# Side-chain requirements for a minibinder against SEC22a

The site considered here on the vesicle-trafficking protein SEC22a poses a problem of mixed chemistry. Built largely from loops and flanking helices, it places charged and polar groups among nonpolar and aromatic side chains. A binder must cover the nonpolar surface while leaving the polar groups access to water or to a partner. All structures and binding effects described below are computed, and none has been measured in the laboratory.

Target sequence: MSMILSASVIRVRDGLPLSASTDNEQGTGVQECRKYFKMLSRKLAQFPDRCTLKSGHYNINFISSLGVSYMMLCTENYPNVLAFSFLDELQKEFITTYNMMKTNTAVRPYCFIEFDNFIQRTKQRYNNPRSLSTKINLSDMQTEIKLRPPYQISMCELGSANGVTSAFSVDYKGAGKISSGEFWISVTLF

Starting binder sequence: MSTKDWPNLTPEQAAQARRDGRILYDLEEAGDWDAYKAKFIEAYGEADYREWERNWRLIYGRQ

Backbone model:
Amino acid sequence: MSMILSASVIRVRDGLPLSASTDNEQGTGVQECRKYFKMLSRKLAQFPDRCTLKSGHYNINFISSLGVSYMMLCTENYPNVLAFSFLDELQKEFITTYNMMKTNTAVRPYCFIEFDNFIQRTKQRYNNPRSLSTKINLSDMQTEIKLRPPYQISMCELGSANGVTSAFSVDYKGAGKISSGEFWISVTLF
Amino acid sequence: MSTKDWPNLTPEQAAQARRDGRILYDLEEAGDWDAYKAKFIEAYGEADYREWERNWRLIYGRQ
Repeated sequence: MSMILSASVIRVRDGLPLSASTDNEQGTGVQECRKYFKMLSRKLAQFPDRCTLKSGHYNINFISSLGVSYMMLCTENYPNVLAFSFLDELQKEFITTYNMMKTNTAVRPYCFIEFDNFIQRTKQRYNNPRSLSTKINLSDMQTEIKLRPPYQISMCELGSANGVTSAFSVDYKGAGKISSGEFWISVTLF
Repeated sequence: MSTKDWPNLTPEQAAQARRDGRILYDLEEAGDWDAYKAKFIEAYGEADYREWERNWRLIYGRQ
């Protein structure tokens, strides 16, 4: 079955969960992916701002912007265009609804509890093809994915703190590493 | 529980954090800051509340 299983809004600098959908899905394979979801949440600053992790029959996709990440878990056959359209919709609603002061000062998990309902409703819409007939510009998102494909995170990168990334001899992290640090400095100076 | 426990919550603790989060959200929306403070401290302790208060004063209280 092709579907989105869960989604979260996460602070990039420390991985603090700010908001999340209800997650009632069961199964041994999905539990292992939830572990990876938590591991990725704590490492968001190390990765580019558009990424995919493939694990078994599931994918984890995320986008990050302005110190906030929008992450989702889906089945492996869920279309990439829809996955990133879903994340883009979460980002747009989040940034238009909340100012960054609440995000920057947060210390407790799930302090954007009111956004949970938006994530849940949007997830339901993206899981129902009839509801999806409204307002998705799939052509633009397909073009964006073609021009800027999400970075594919390896399990080695997820499990490693150091040497495995160096062993690849690939500098994939130049663009994504500075966002959350620079963002926090700018906000703090206000 | 501490606000720093979020990476290792049991399912029961996570459910409690979401219930507490709903209460705190409603108190914040009502502007009942005395009740907000009391509930926050009950759920997470005074040290975490003082961290939250410091963050708001540093960033939000500038004029």

The 63-residue binder has an N-terminal loop and three helices. In the starting model, the loop lies against target residues 14–17, R42, V107 and P109. Helix 1 meets the target's A20, R108, Y110, I113, E114 and D116, helix 2 meets R108, and helix 3 meets M101, T105 and V107. Each round mutates the best design so far, called the template, and is judged against it.

## 1. F40H

The first mutation evaluated is F40H, and the result is predicted to be a far looser binder than the template. F40, in helix 2, rests against the target's R108, whereas the histidine variant cannot be placed on the target with confidence. A smaller, more polar ring may be a poor substitute in this packing, although no reliable structure is available to show it. The starting design remains the template.

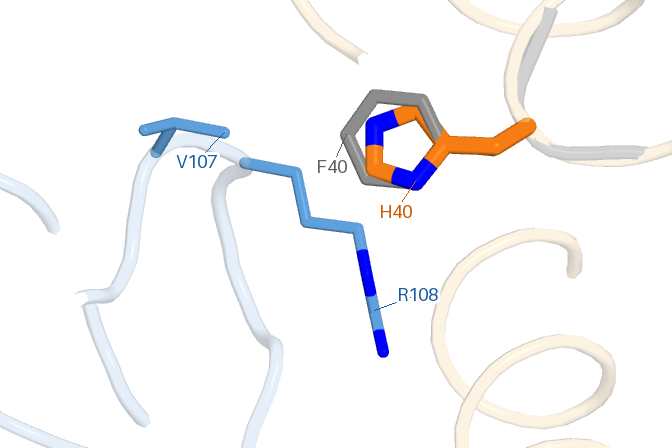
F40H near target V107 and R108, with the variant laid onto the earlier pose, the old side chain gray, the new one orange and target residues blue. The close-ups each come from a single predicted structure, whose polar contacts are dashed; the text counts only contacts that most of the models share.

## 2. A14D

Modeling suggests that, with A14D, the binder gains affinity. The alanine in helix 1 makes no persistent contact, but aspartate lies against the target's Y110 and forms a hydrogen bond with it. A short carboxylate side chain is a good acceptor for a tyrosine hydroxyl, which plausibly outweighs the loss of the salt bridge between binder R18 and target D116. A14D enters the template.

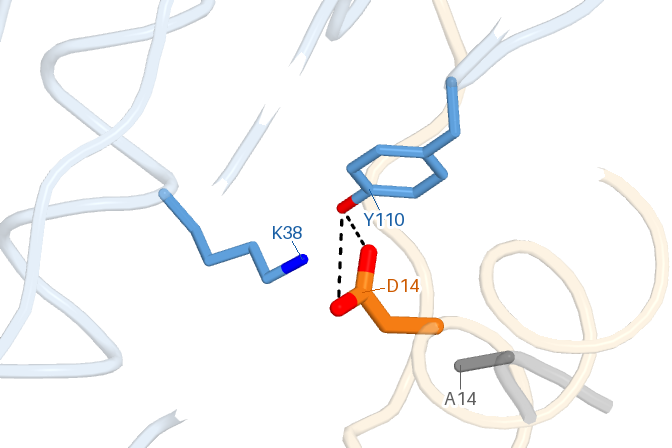
A14D beside target K38 and Y110.

## 3. K4E

There is reason to expect that K4E makes binding weaker. K4, in the N-terminal loop, only grazes the target's D14, and glutamate has no lasting contact, although binder P7 gains one with target G15. Placing a negative charge near a target aspartate could be unfavorable, but contacts this sparse do not establish the cause. The lysine stays.

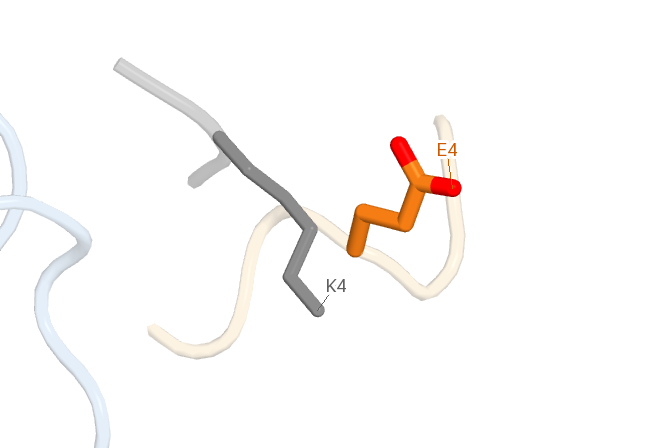
K4E, with the old binder laid onto the new pose and no target residue near enough to draw.

## 4. L9G

L9G, in the same loop, is predicted to have an essentially neutral influence on binding. Leucine brushes the target's K38, while glycine hydrogen-bonds to it through the backbone. Binder T3, W6 and A17 gain contacts with target V107, Y110 and P109, respectively, and binder D48 loses V107. These gains may offset the removal of the side chain, and the mutation is not adopted.

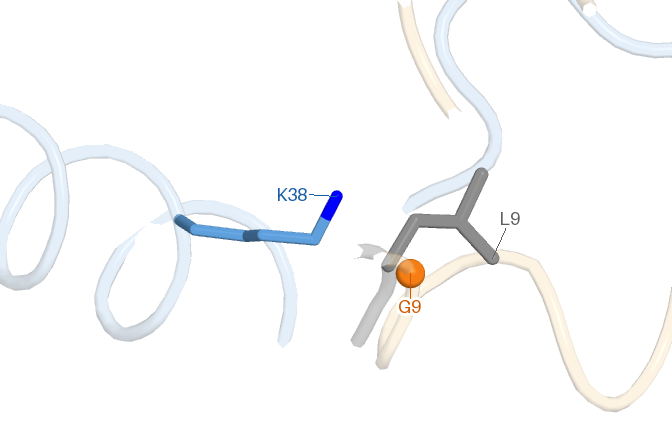
L9G next to target K38.

## 5. Y25E

The Y25E variant is expected to bind far more weakly than the template. Y25, in helix 1, covers the target's I113 and E114 and hydrogen-bonds to the latter. With glutamate, no dependable binding arrangement emerges. The likely cost is both the loss of a ring over the isoleucine and the arrival of a negative charge beside an acidic residue. Tyrosine is kept.

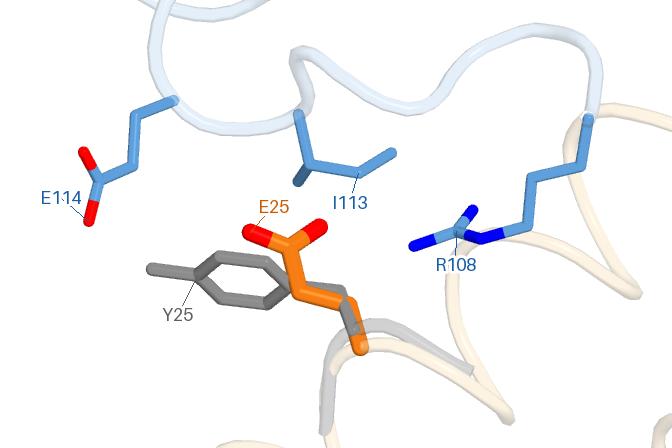
Y25E near target R108, I113 and E114, with the variant laid onto the earlier pose.

## 6. G21A and E28W

Against the template, G21A and E28W together are predicted to yield a much better binder. Both lie in helix 1. Glycine only skims target R108, P109, Y110 and I113, whereas alanine settles against Y110 and I113. E28 gives up a salt bridge to target R108, and the tryptophan finds no regular partner.

In the binder's loop, D5 gains a salt bridge to target R42, and W6 and P7 gain contacts with target D14 and G15. Binder Y25 loses its hydrogen bond to E114, and D48 and W52 draw away from target V107. The added methyl group may fill a small gap and stabilize the helix, but neither mutation is tested alone, so the credit belongs to the pair. Both join A14D in the template.

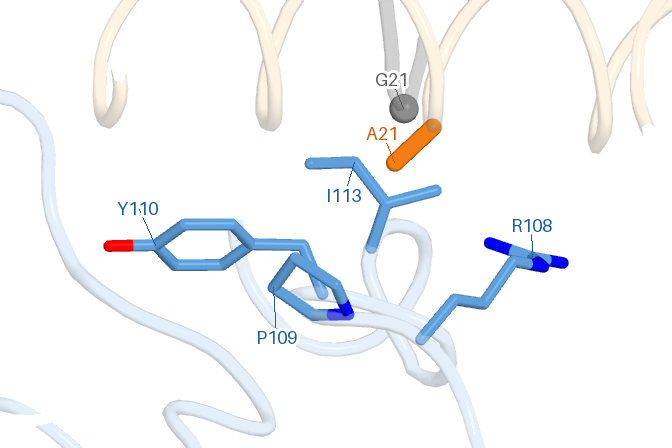
G21A among target R108, P109, Y110 and I113.

## 7. Y36I

Next under evaluation is Y36I, which is expected to give a much looser binder. Y36, in helix 2, has only a marginal contact with target R108. Isoleucine has no stable one, and binder Y44 loses its contact with target P109. So small a change at the interface hardly explains the penalty, and the tyrosine may instead support the binder's own fold. It is retained.

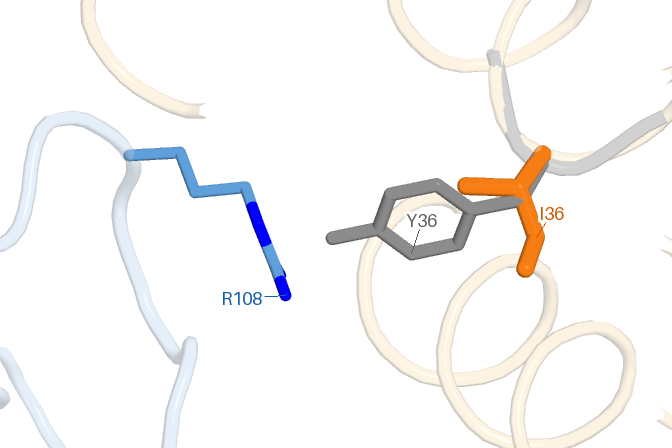
Y36I near target R108.

## 8. F40Y

The models suggest that the binder loses affinity upon F40Y. In the current template, F40 touches both V107 and R108 of the target, but tyrosine keeps only R108. The binder also shifts, breaking loop contacts from D5 and N8 to target R42 and from P7 to target G15. The added hydroxyl seems hard to accommodate here, and the template is unchanged.

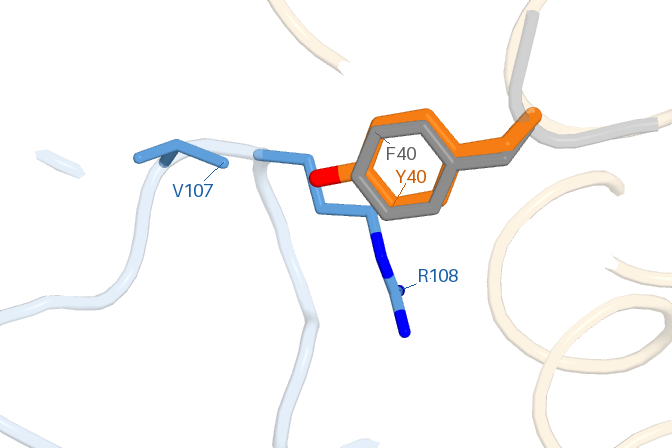
F40Y beside target V107 and R108.

## 9. F40M and D48E

Combining F40M with D48E can be expected to weaken binding greatly. Methionine keeps the contact with target R108 but loses V107, which residue 48, in helix 3, merely grazes as either acid. The salt bridge from binder D5 to target R42 also disappears. A flexible chain may fill the space less well than a flat ring, though D48E could share the blame. Neither is carried forward.

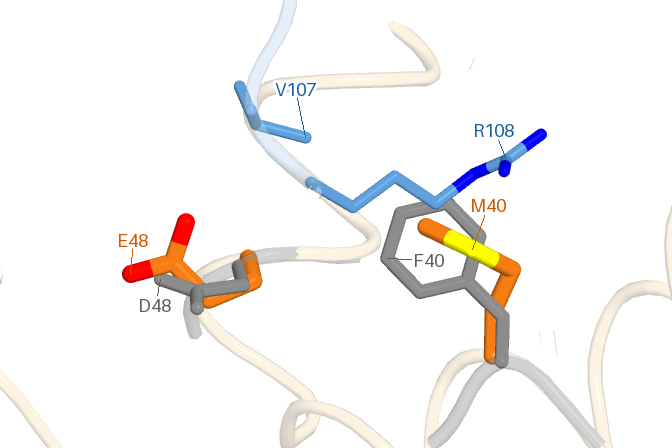
F40M and D48E with target V107 and R108.

## 10. K4W and W52Y

K4W in the loop and W52Y in helix 3 together disfavor binding in the models. K4 has no persistent partner in this template, and tryptophan only brushes target K177. Residue 52 stays at the fringe of target V107 with either ring. Binder R18 gains contacts with target A20 and D116, while W6 loses target D14. These changes do not single out a cause, and both mutations are dropped.

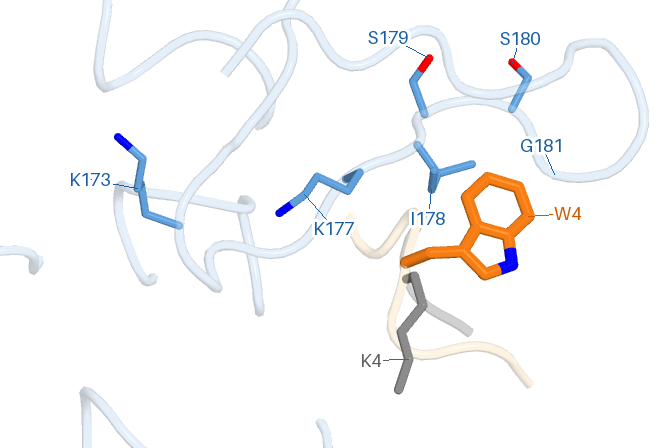
K4W near target K173, K177 and I178.

## 11. N55P

The N55P variant is predicted to show much weaker binding than the template. Asparagine and proline both contact the target's T105, but the binder moves and its P7 loses target G15. Proline lacks the amide hydrogen needed for helical hydrogen bonding, so distortion of helix 3 is a reasonable explanation. N55 stays.

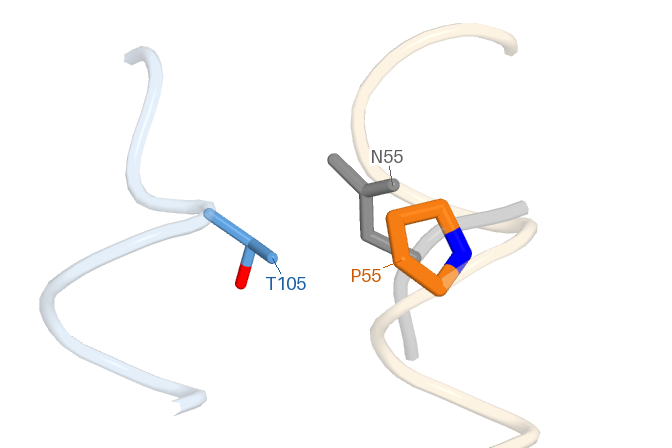
N55P against target T105.

## 12. R18Q

Relative to the template, R18Q is predicted to leave a far poorer binder. R18, in helix 1, lies along target Y110 and hydrogen-bonds to the backbone of target S21. The shorter, neutral glutamine keeps only the Y110 contact. Binder W6 and F40 lose target D14 and V107, respectively, and new contacts from binder Y25, Y36 and W52 evidently do not compensate. Arginine's reach and charge probably matter, and it is kept.

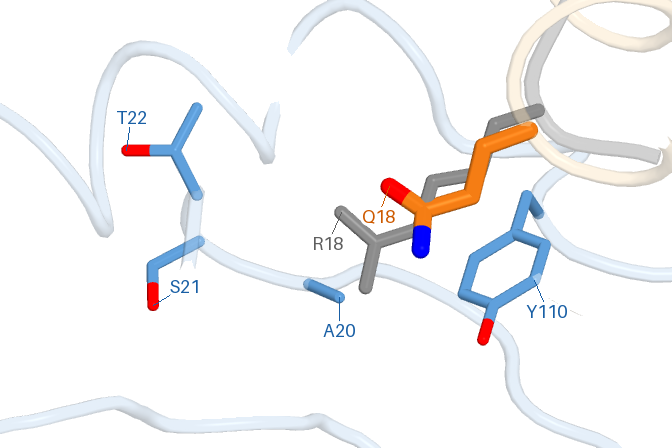
R18Q with target A20, S21, T22 and Y110.

## 13. L9Q

This round evaluates L9Q, and the computed result is a looser binder. In the current template, L9 already makes the backbone hydrogen bond to target K38, and glutamine preserves it. At target V107, binder D48 and W52 gain contact as F40 loses it. The loop substitution may subtly alter how the binder sits, but the local contacts offer no explanation. Leucine remains.

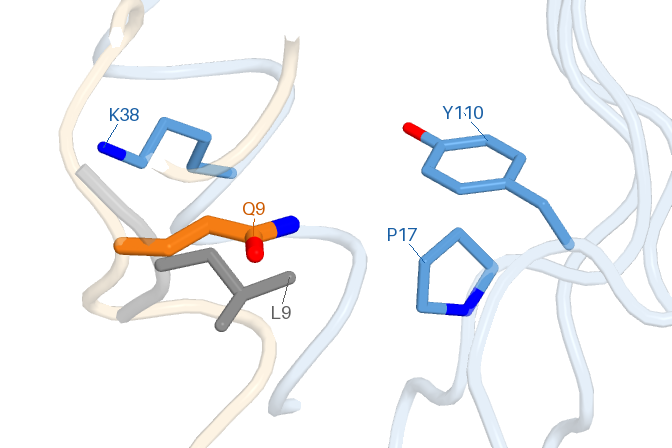
L9Q near target P17, K38 and Y110.

## 14. L9I

Modeling indicates that L9I also costs the binder affinity. The backbone bond to target K38 survives and binder D48 gains target V107, but loop residues D5, W6 and P7 lose target R42, D14 and G15, respectively. Since glycine was tolerated in an earlier template, leucine's bulk is probably not essential. Isoleucine's branching near the backbone may instead disturb the loop. The mutation is set aside.

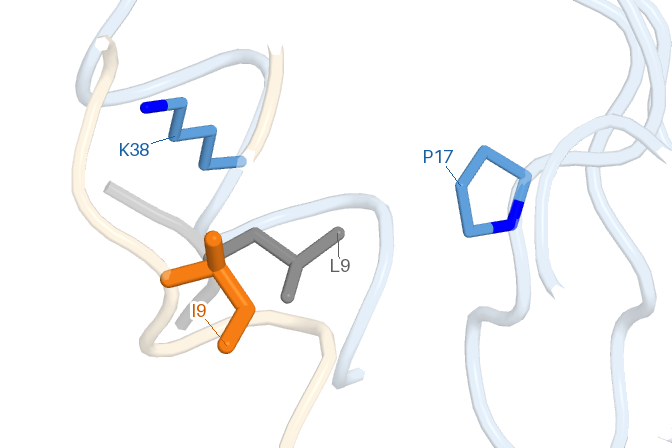
L9I near target P17 and K38.

## 15. D14Y and F40W

D14Y combined with F40W is expected, from the models, to give weaker binding. Tyrosine at binder position 14 touches target P17 and Y110 but forfeits the aspartate's hydrogen bond. Tryptophan preserves the contacts of F40 with target V107 and R108, and binder R18 gains target A20 and D116. The missing hydrogen bond is a plausible cause, but so is the larger ring at position 40. The template keeps D14 and F40.

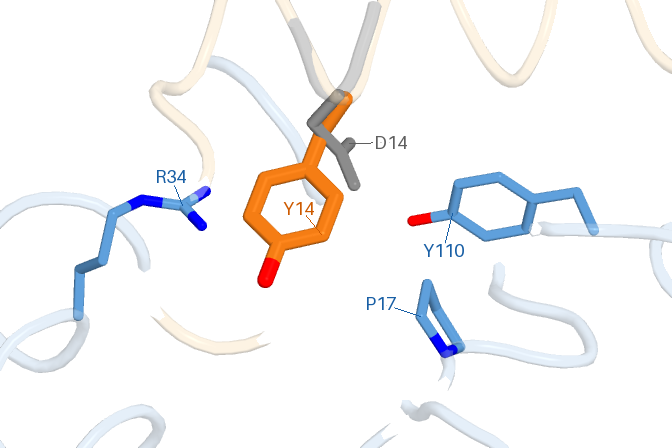
D14Y with target P17, R34 and Y110.

## 16. A17M

A17M, within the binding face of helix 1, is predicted to disfavor binding strongly. Alanine already touches target P109 and Y110, and methionine meets the same residues. Binder W6 gains target G15 and R18 gains target A20, but F40 loses V107. The longer side chain may crowd a space that a methyl group fills adequately. Alanine is retained.

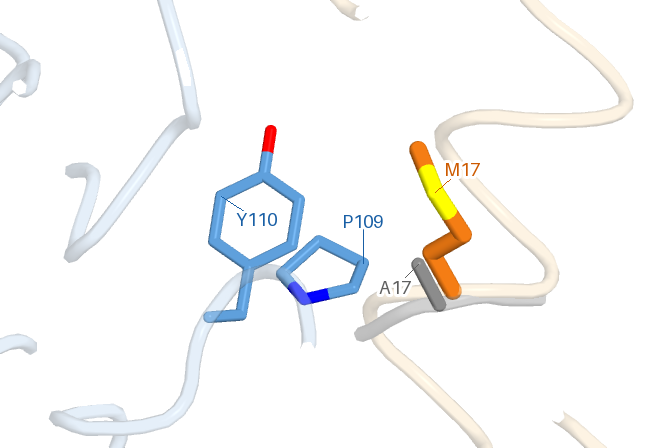
A17M against target P109 and Y110.

## 17. L9M and D14R

The variant carrying L9M and D14R is computed to bind far more weakly. Methionine loses the backbone bond to target K38, only skimming that residue, P17, P109 and Y110. Arginine exchanges the aspartate's hydrogen bond and close fit with Y110 for a glancing contact. Binder D5 and P7 lose their hold on target R42, G15 and S41, despite gains by T3 and R18 elsewhere. A positive charge near target K38 may contribute, but the mutations cannot be separated, and neither is kept.

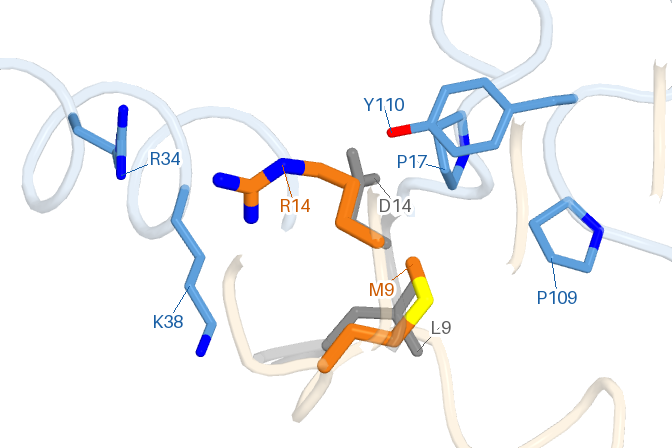
D14R and L9M with target P17, R34, K38, P109 and Y110.

## 18. L24F

Compared with the template, L24F is predicted to make a much poorer binder. Either residue at this helix 1 position contacts target R108, but with phenylalanine, binder A21 loses target I113. Binder Y36 gains a hydrogen bond to R108, and D48 and W52 gain target V107, without rescuing the variant. The larger ring may lever helix 1 out of its close fit. Leucine stays.

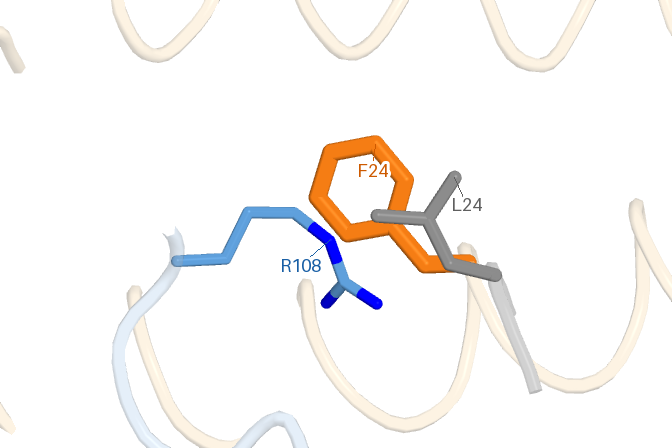
L24F beside target R108.

## What the predictions favor at this site

The best design is that of round 6, carrying A14D, G21A and E28W. It is predicted to bind much more strongly than the starting design, and its interface is modeled with confidence.

Final binder sequence: MSTKDWPNLTPEQDAQARRDARILYDLWEAGDWDAYKAKFIEAYGEADYREWERNWRLIYGRQ

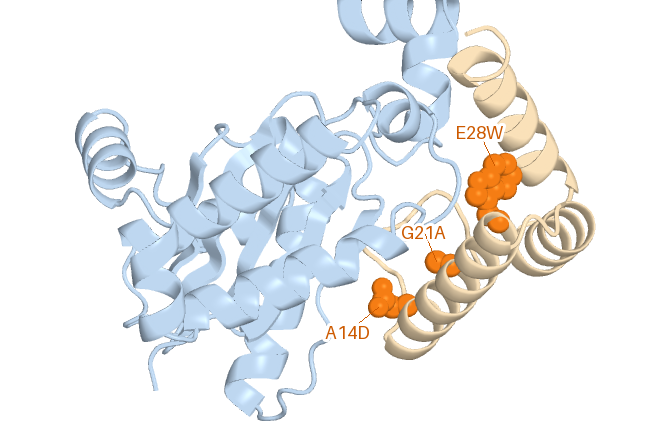
The final complex, with the target pale blue, the binder pale orange and the side chains that differ from the start as orange spheres.

The predictions favor a close fit of helix 1 against target P109, Y110 and I113. This calls for small side chains at binder positions 17 and 21, the latter supported only together with W28. Around them, the models prefer a short hydrogen-bond acceptor at 14 for Y110, a long donor such as arginine at 18 for the target backbone, and an aromatic ring at 25 over I113 and E114.

At target V107 and R108, the models favor nonpolar side chains of the existing size and shape, namely binder L24 and F40, with Y44 alongside and Y36 retained despite its slight contact. The binder's loop contributes W6 and P7 against target residues 14–17, D5 and N8 as polar partners for R42, and the backbone of L9 for K38. Helix 3 completes the interface at target M101, T105 and V107.

The changes to avoid, by these predictions, are added bulk at binder positions 17 and 24, polar rings at 40, acids at 4 and 25, glutamine or isoleucine at 9, and proline at 55.